Designing a minibinder for a Lineus longissimus retinoic acid-binding protein

The target is cellular retinoic acid-binding protein 2-like isoform X2, from Lineus longissimus.

Target sequence: MPVNLSGTWKPVSSENFEELGNKLGVSSIKISAAKGGEQAITQTGDNLEHVKVVTTAAVVFKKTSEYTVGVPFEDKDPADNVWKCNASWEGDSLVVNAECEKKNFKQVITRKMEGAEMVMTYELTAPDGNLKCTRRFQKKD

Starting binder sequence: SEELRMAQAYLATLSPERRARMERLAARIKRYIERGDTRRLRRAVARMSESDFLAVIGILVDKGDDAAGKALIDTYNGLMFQ

Co-folded model of the target and the binder:
């Protein structure tokens, strides 16, 4: 069932974001910039299946991801790891299953509404240990 | 990298006079960080325009000063999320 996450979202809490960034090989300056990042999400199409996410922080960080739910895509993280991705609707959640073949990483990235907050989780599976990051966002007017 | 390219590109647009002012500001910011003067650092960051912040980050990135860049961004984020 499609969920409508369109809007501009301000981060209000993050758990294990630095740890996730370090695990992925992201530089500390990029981790700090991304942690403050607002997400502008645009969903279009009859079933909200076309998703564009623009993350911007402190005017110094910008990352764009675009995809269609159900259509395989590739994306890069801030450490330039390449992820083979597939997005799906799972319950009330927008879910991206991602695999980085070079590092043998798998990641499940979930966005869902909990009350007025968008909750984003990253569940990383890696050869040397797993990690879960949780971030909460509030919608800007 | 692509994510920080905006700061570096912005830096290339500055007049020599503004570039010189931003270099002096970056040096002062770095001194506050090195001395652990968090009160002065927070005050300086609170007074920065977004364009000042972008220029100073660009300068620190060009110098490869990752620690100072991180400290400056963390301070900016602390002001934005309180």
């Amino acid at each position: 069932m499609p969920v409508n996450l369109s809007g501009t979202w301000k981060p209000v809490s993050s758990e294990n974001f630095e740890e996730l960034g370090n695990k992925l090989g992201v530089s500390s300056i990029k981790i700090s910039a991304a942690k403050g990042g607002e997400q502008a999400i645009t969903q279009t199409g009859d079933n909200l299946e076309h998703v564009k996410v623009v993350t911007t922080a402190a005017v110094v960080f910008k990352k764009t991801s675009e995809y269609t739910v159900g259509v395989p895509f590739e994306d890069k993280d801030p450490a330039d790891n390449v992820w083979k991705c597939n997005a799906s609707w799972e319950g009330d959640s927008l879910v991206v299953n991602a695999e980085c073949e070079k590092k043998n990483f798998k990641q499940v990235i979930t966005r869902k509404m909990e009350g007025a907050e968008m909750v984003m989780t990253y569940e990383l599976t890696a050869p040397d240990g797993n990690l879960k990051c949780t971030r909460r966002f509030q919608k800007k007017d | 990298s692509e994510e920080l390219r905006m700061a570096q590109a912005y830096l290339a647009t500055l007049s020599p006079e503004r570039r010189a002012r931003m270099e002096r500001l970056a040096a002062r910011i770095k001194r506050y960080i090195e001395r652990g003067d968090t009160r002065r650092l927070r005050r300086a960051v609170a007074r920065m325009s977004e364009s000042d912040f972008l220029a100073v980050i660009g300068i620190l990135v060009d110098k490869g000063d990752d620690a100072a860049g991180k400290a400056l961004i963390d301070t900016y984020n602390g002001l934005m999320f309180q």

Every structure and binding outcome here is a computer prediction rather than a measurement.

What does Met80Gln, in the binder's fifth helix, do to the starting design? Prediction: the variant scores about level with it. The starting design has no reliable binding position, and the polar glutamine finds no lasting partner on the target. The starting design remains the parent, the best so far, on which the next edit is made.

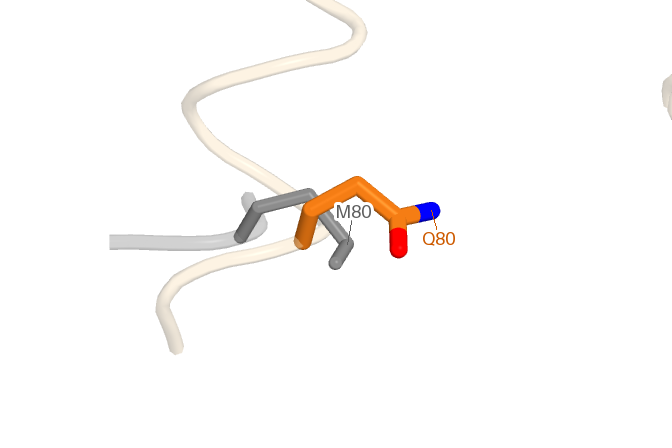
Met80Gln, with no target residue near enough to draw; in close-ups the old side chain is gray, the new one orange and target residues blue. Each close-up shows one of several predicted models, with close polar atoms joined by dashes; only those that persist from model to model count as bonds in the text.

What about Tyr10Phe, which removes a hydroxyl from the binder's first helix? Prediction: affinity is essentially unchanged. With either ring the binder's placement is uncertain, so there are no contacts to compare, and the parent stays.

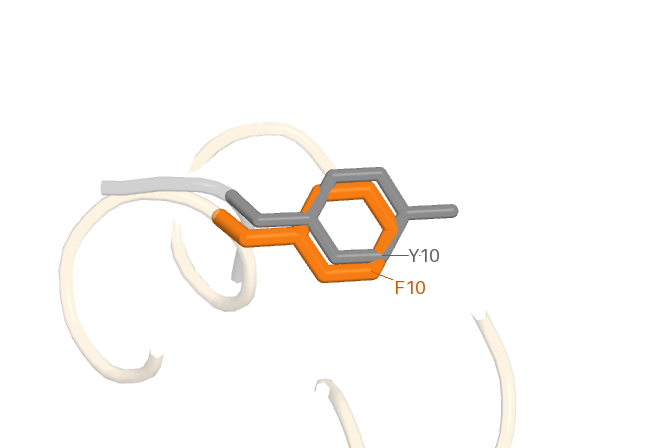
Tyr10Phe, with no target residue close enough to show.

How does Gly58Ala, in the fourth helix, fare? Prediction: it scores far above the parent. The binder now takes up a defined position, with its Ala58 just grazing Val59 in a target loop. So light a touch seems too little to explain the gain. Alanine favors a helix more than flexible glycine does, so it may steady the binding surface. This variant becomes the parent.

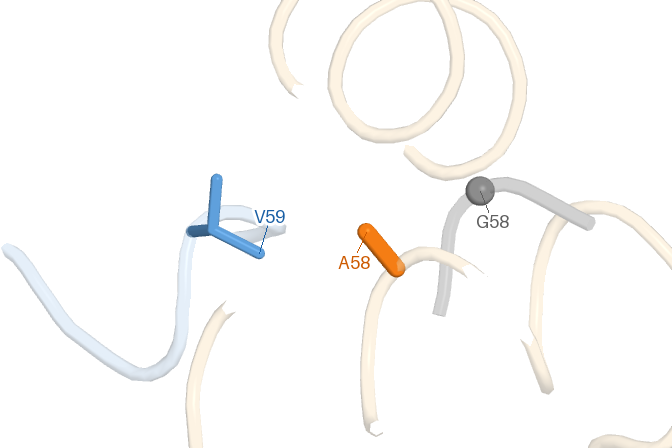
Gly58Ala beside target Val59.

What follows from Met6Ala + Lys70Asn + Asp74Val + Asn77Asp? Prediction: affinity is far lower, and the defined position is lost. In the parent, Met6 of the first helix rests on target Val60 and Phe61. In the fifth helix, Lys70 lies against target Ser28 and Ile29, while Lys70, Asp74 and Asn77 all hydrogen-bond to target Ser32, the last through that serine's backbone. The edits probably strip away both nonpolar and polar support, though their shares cannot be separated. The parent is kept.

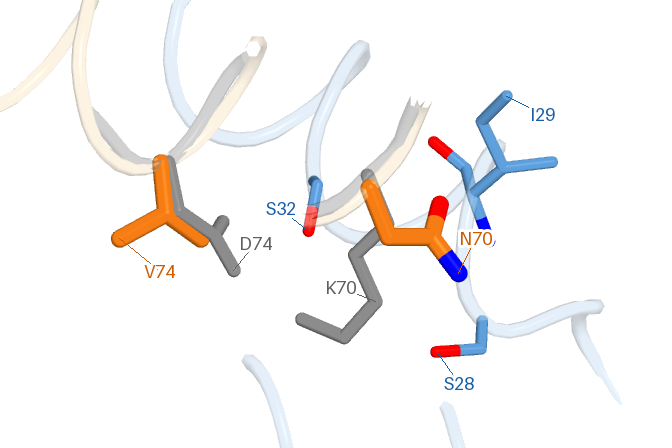
Lys70Asn and Asp74Val near target Ser28, Ile29 and Ser32, with the variant laid onto the earlier design's pose.

Does Met80Gln behave differently on the Ala58 parent? Prediction: again it is expected neither to help nor to hurt. Methionine only brushes Lys10 on a target strand, and glutamine does the same. The edit is left behind.

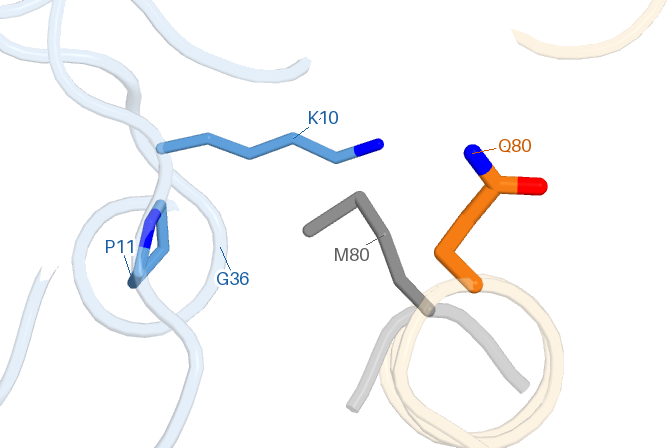
Met80Gln with target Lys10, Pro11 and Gly36.

And what of Tyr10Phe + Ser51Gly + Tyr76Lys + Met80Gln? Prediction: affinity is higher. Gln80 now settles against target Lys10, and its amide side chain allows a kind of polar bonding methionine lacks; a hydrogen bond appears to the backbone of target Pro11. Binder Glu3 also gains one to target Ser27. Phe10 covers target Val59 as tyrosine did, while positions 51 and 76, in the fourth and fifth helices, have no regular target contact before or after. Met80Gln alone changed little, so no single edit earns the credit. All four pass into the new parent.

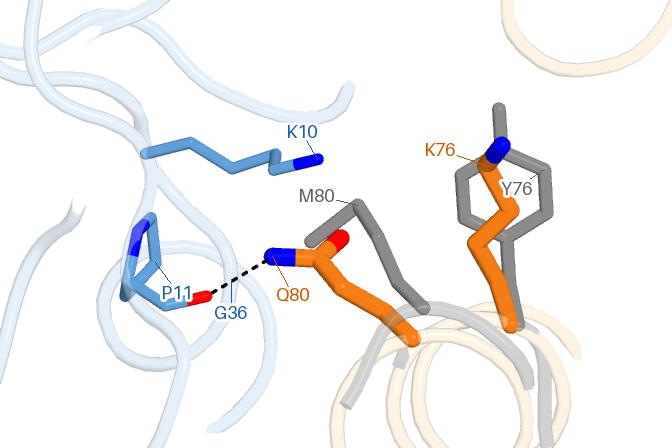
Met80Gln and Tyr76Lys, shown with target Lys10, Pro11 and Gly36.

Where does Phe53Ile + Ala58Gln + Asn77His + Gln80Phe lead? Prediction: the variant scores far below the parent and has no dependable placement. In the parent's fourth helix, Phe53 leans on the target's Ala58, and the binder's own Ala58 grazes target Val59. Glutamine may be too large there, and replacing Asn77 and Gln80 gives up amides at positions that bonded to the target's backbone. Any of these could contribute, and none is kept.

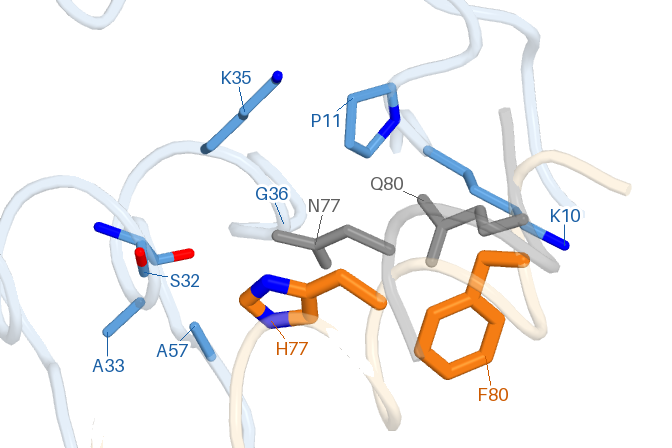
Asn77His and Gln80Phe amid target residues including Lys10, Pro11, Ser32 and Gly36.

What happens with Glu3Asp, the same charge on a shorter side chain in the first helix? Prediction: it is expected to hurt. Asp3 keeps the salt bridge to target Lys30 and the contact with Val60, but loses the hydrogen bond to Ser27 and the close fit along Lys30. Binder Met6 also leaves target Phe61. Reach appears to matter as well as charge, and Glu3 stays.

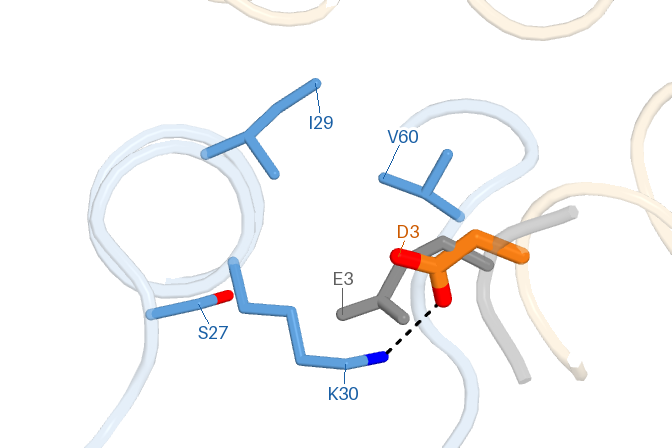
Glu3Asp with target Ser27, Ile29, Lys30 and Val60.

How about Val61Phe + Asn77Asp + Gln80Thr + Phe81Leu? Prediction: affinity falls far below the parent's, with no settled binding position. Val61, in the fourth helix, had lightly touched target Ile29 and Val60, and a ring may crowd that spot. Phe81, in the binder's tail, had spread across target Pro11, Val12, Ser13 and Lys35, a patch leucine would probably cover less fully. The amides at 77 and 80 go too, so the cause is unresolved. The parent stands.

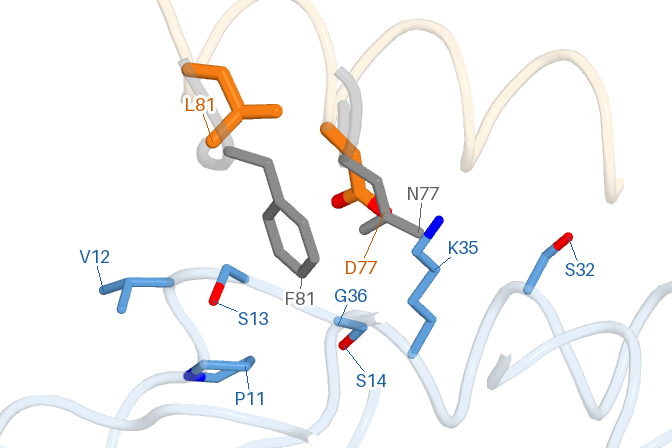
Phe81Leu and Asn77Asp near target Pro11 to Ser14, Ser32, Lys35 and Gly36.

What comes of Ala7Arg + Gly69Asp + Asn77His + Phe81Val? Prediction: the set is expected to hurt badly. Arg7 in the first helix and Asp69 in the fifth press more firmly on target Val59 and Ile29, respectively, than the small residues they replace. But His77 trades the bond to the target's Ser32 backbone for contact with Gly36, and Val81 loses the patch phenylalanine covered. Binder Glu2 also switches its salt bridge from target Lys30 to Lys62, and Glu3 lets go of target Ser27. The new contacts apparently fail to repay the losses, and the variant is dropped.

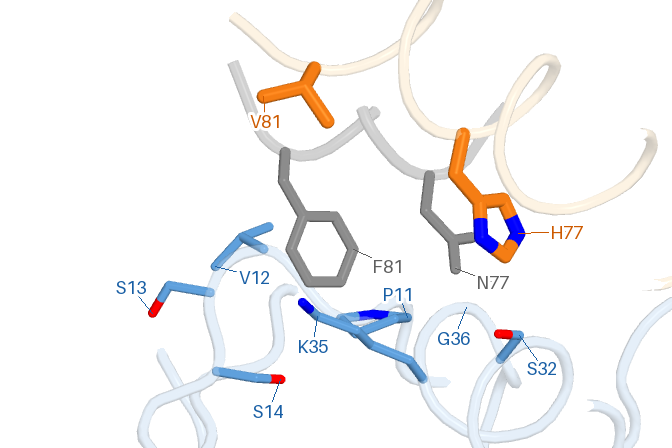
Phe81Val and Asn77His near target Pro11 to Ser14, Ser32, Lys35 and Gly36.

What if Phe10Tyr puts the hydroxyl back? Prediction: the variant scores about the same as the parent. Either ring sits against target Val59, which suggests that the aromatic surface does the work and that Tyr10Phe contributed little to the earlier gain. Phe10 remains.

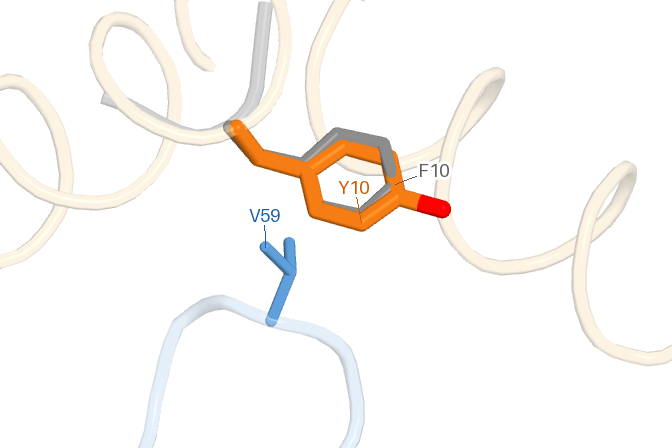
Phe10Tyr beside target Val59.

What is the effect of Gly78Phe, in the fifth helix? Prediction: affinity is higher. Neither residue keeps up a contact with the target, so the effect looks indirect. Binder Gln82 now lies against target Val12 and forms a backbone-to-backbone hydrogen bond with it, and Glu2 reaches target Phe61, while Phe53 and Ile73 leave the target's Ala58. Replacing glycine may firm up the helix end and position the tail. This is the new parent.

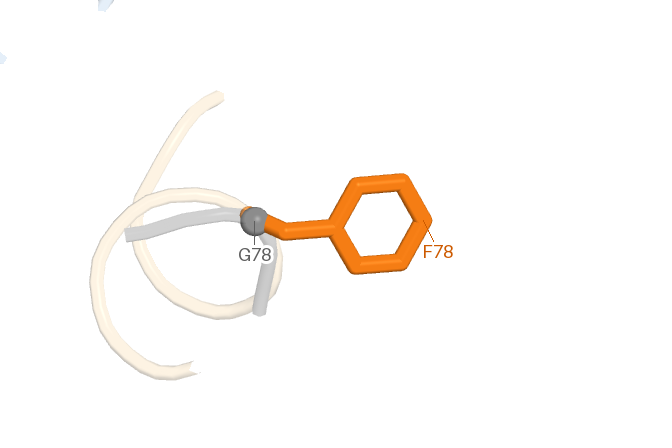
Gly78Phe, with no target residue within drawing distance.

How does the binder respond to Phe81Ser in its tail? Prediction: it scores below the parent. Small, polar serine holds none of the ring's contacts with target Pro11, Val12, Ser13 and Lys35, and neighboring Gln80 loses target Lys10 and Pro11. The ring thus seems to anchor its neighbor too. A salt bridge gained between binder Glu3 and target Lys30 does not compensate, and Phe81 is retained.

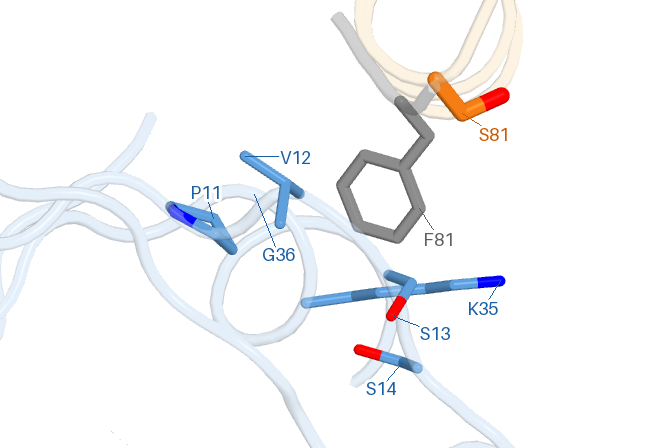
Phe81Ser with target Pro11 to Ser14, Lys35 and Gly36.

What does Glu2Gln, which removes a charge from the first helix, do? Prediction: affinity holds about steady. The salt bridge to target Lys30 becomes a hydrogen bond, and the contact with target Phe61 survives. A neutral polar side chain of similar length appears sufficient. The parent keeps Glu2.

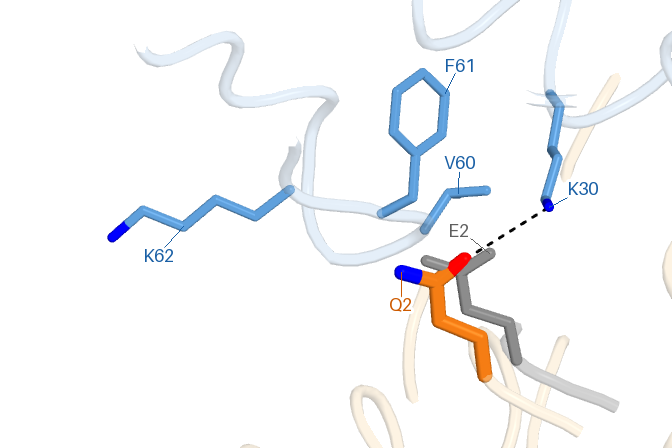
Glu2Gln with target Lys30, Val60, Phe61 and Lys62.

And Asp74Ala, in the fifth helix? Prediction: the variant scores far below the parent. Alanine's methyl cannot replace aspartate's hydrogen bond to target Ser32. Binder Lys70 also loses its bond to Ser32 and its contact with Ile29, bonding to target Ser28 instead. Asp74 may therefore both grip the target helix and hold the lysine in place. It stays.

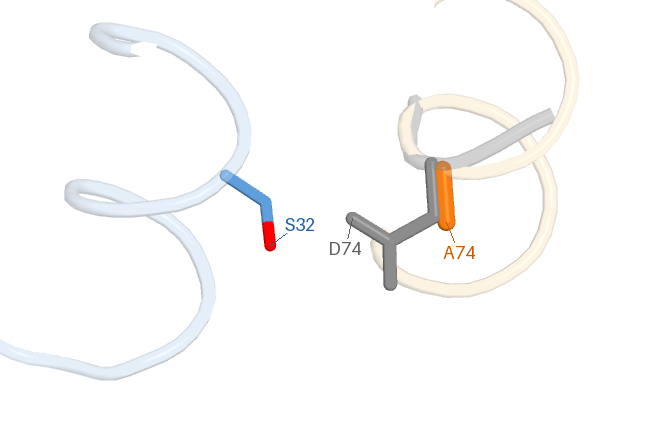
Asp74Ala beside target Ser32.

What do we get from Phe10Trp + Leu54Asp + Asn77Asp + Gln80Lys? Prediction: affinity is much lower. Trp10 still covers target Val59. In the fourth helix, Leu54 had rested on target Ala58 and Val59; Asp54 keeps Val59 and bonds to its backbone, but brings a charge to a nonpolar patch. Asp77, lacking asparagine's hydrogen-bond donor, only skims target Ser32 and Gly36. Lys80 keeps glutamine's bond to the target's Gly36 backbone but loses Lys10 and Pro11, perhaps through repulsion between the lysines. The blame cannot be apportioned, and the parent is unchanged.

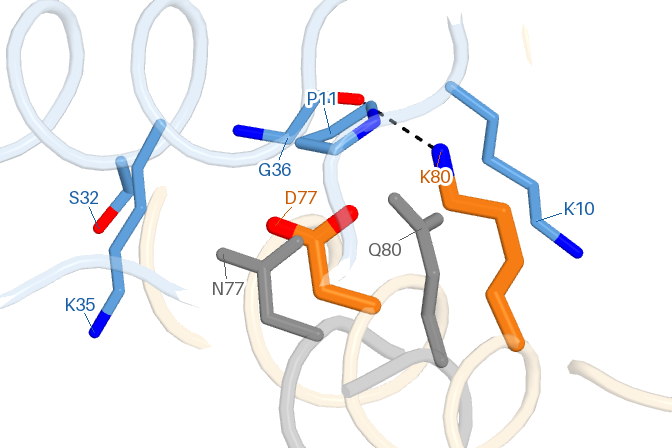
Gln80Lys and Asn77Asp with target Lys10, Pro11, Ser32, Lys35 and Gly36.

What should we expect of Asp66Gln, early in the fifth helix? Prediction: it is expected to hurt. Both side chains lie against target Ile29, and the only contact lost is between binder Glu2 and target Phe61, which hardly explains the result. Aspartate often stabilizes the start of a helix and may do so here. Asp66 is kept.

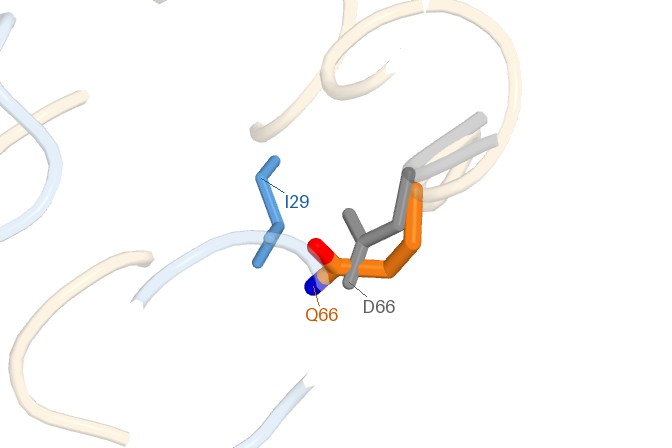
Asp66Gln beside target Ile29.

How does Gln80Pro turn out? Prediction: affinity is far lower. Proline loses glutamine's contact with target Lys10 and its bonds to the backbone of Pro11 and Gly36, and binder Phe81 comes away from target Pro11 and Val12. Since methionine was tolerated here in an earlier parent, proline's rigid ring and missing backbone NH probably add to the damage by distorting the helix end. Gln80 remains.

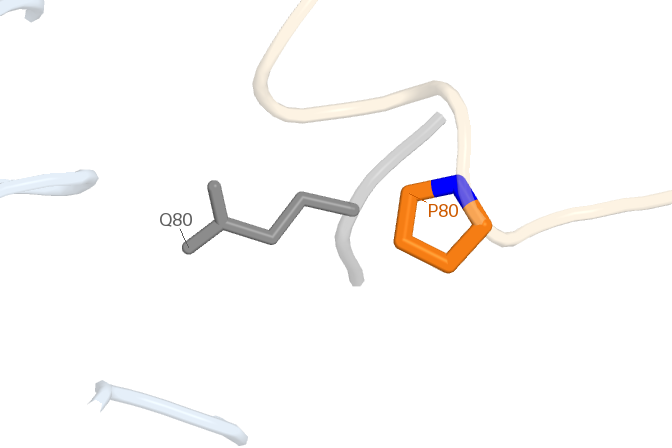
Gln80Pro, with the old binder laid onto the new pose and no target residue near enough to draw.

What about Glu2Asp + Ala27Arg + Phe78Ala + Phe81Tyr? Prediction: the variant scores below the parent. Tyr81 keeps phenylalanine's patch and adds hydrogen bonds to target Ser14 and the backbone of Lys35. However, the shorter Asp2 loses target Lys30 and Phe61, and binder Gln82 no longer nestles against target Val12. Position 27, in the second helix, and position 78 stay clear of the target before and after. Tyrosine's own effect is hidden among the other edits, and the parent is retained.

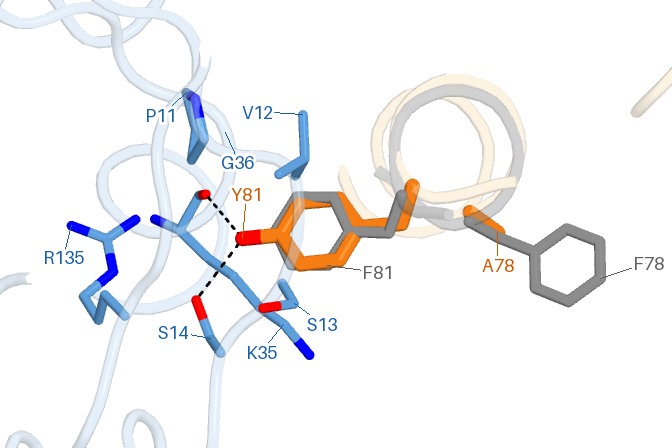
Phe81Tyr and Phe78Ala, shown with target residues including Pro11 to Ser14, Lys35 and Gly36.

The best design overall is therefore the Gly78Phe variant, which differs from the start by Tyr10Phe + Ser51Gly + Gly58Ala + Tyr76Lys + Gly78Phe + Met80Gln. Its predicted affinity is far higher than the starting design's, and its interface is modelled with confidence.

Final binder sequence: SEELRMAQAFLATLSPERRARMERLAARIKRYIERGDTRRLRRAVARMSEGDFLAVIAILVDKGDDAAGKALIDTKNFLQFQ

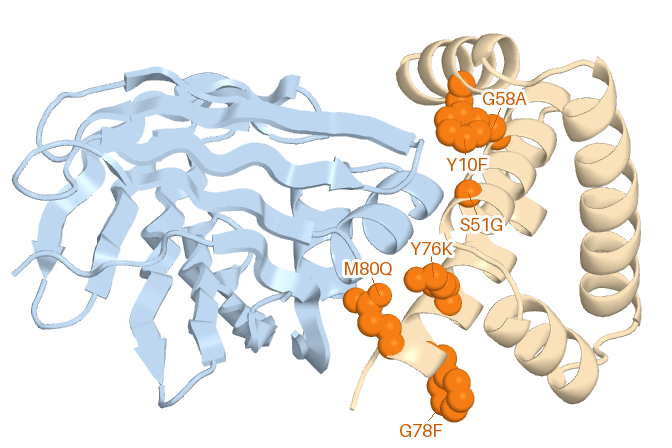
The whole final complex, with the target pale blue, the binder pale orange and side chains that differ from the start as orange spheres.

So what does this target want from a binder? Along the target helix bearing Ile29 and Ser32, the predictions favor nonpolar Ile73 on the binder, flanked by Asp66 and by hydrogen-bonding Lys70, Asp74 and Asn77. Asp74 has the clearest support; every variant replacing Asn77 scores far lower, but all carry other edits. Around target Val59 and Phe61, the favored design presents nonpolar Met6, Leu54 and Ile57, with phenylalanine or tyrosine at 10. Near target Ser27 and Lys30, long polar side chains are preferred: glutamate at 3, and glutamate or glutamine at 2.

At the target strand from Lys10 to Ser13, the predictions favor an aromatic ring at binder position 81, with Gln80 and the backbone of Gln82 supplying hydrogen bonds. They also prefer alanine at 58 and phenylalanine at 78 to glycine, probably for the binder's own shape. They count against shortening Glu3, putting glutamine at 66, removing the carboxylate at 74, placing proline at 80, or trading the ring at 81 for a small side chain.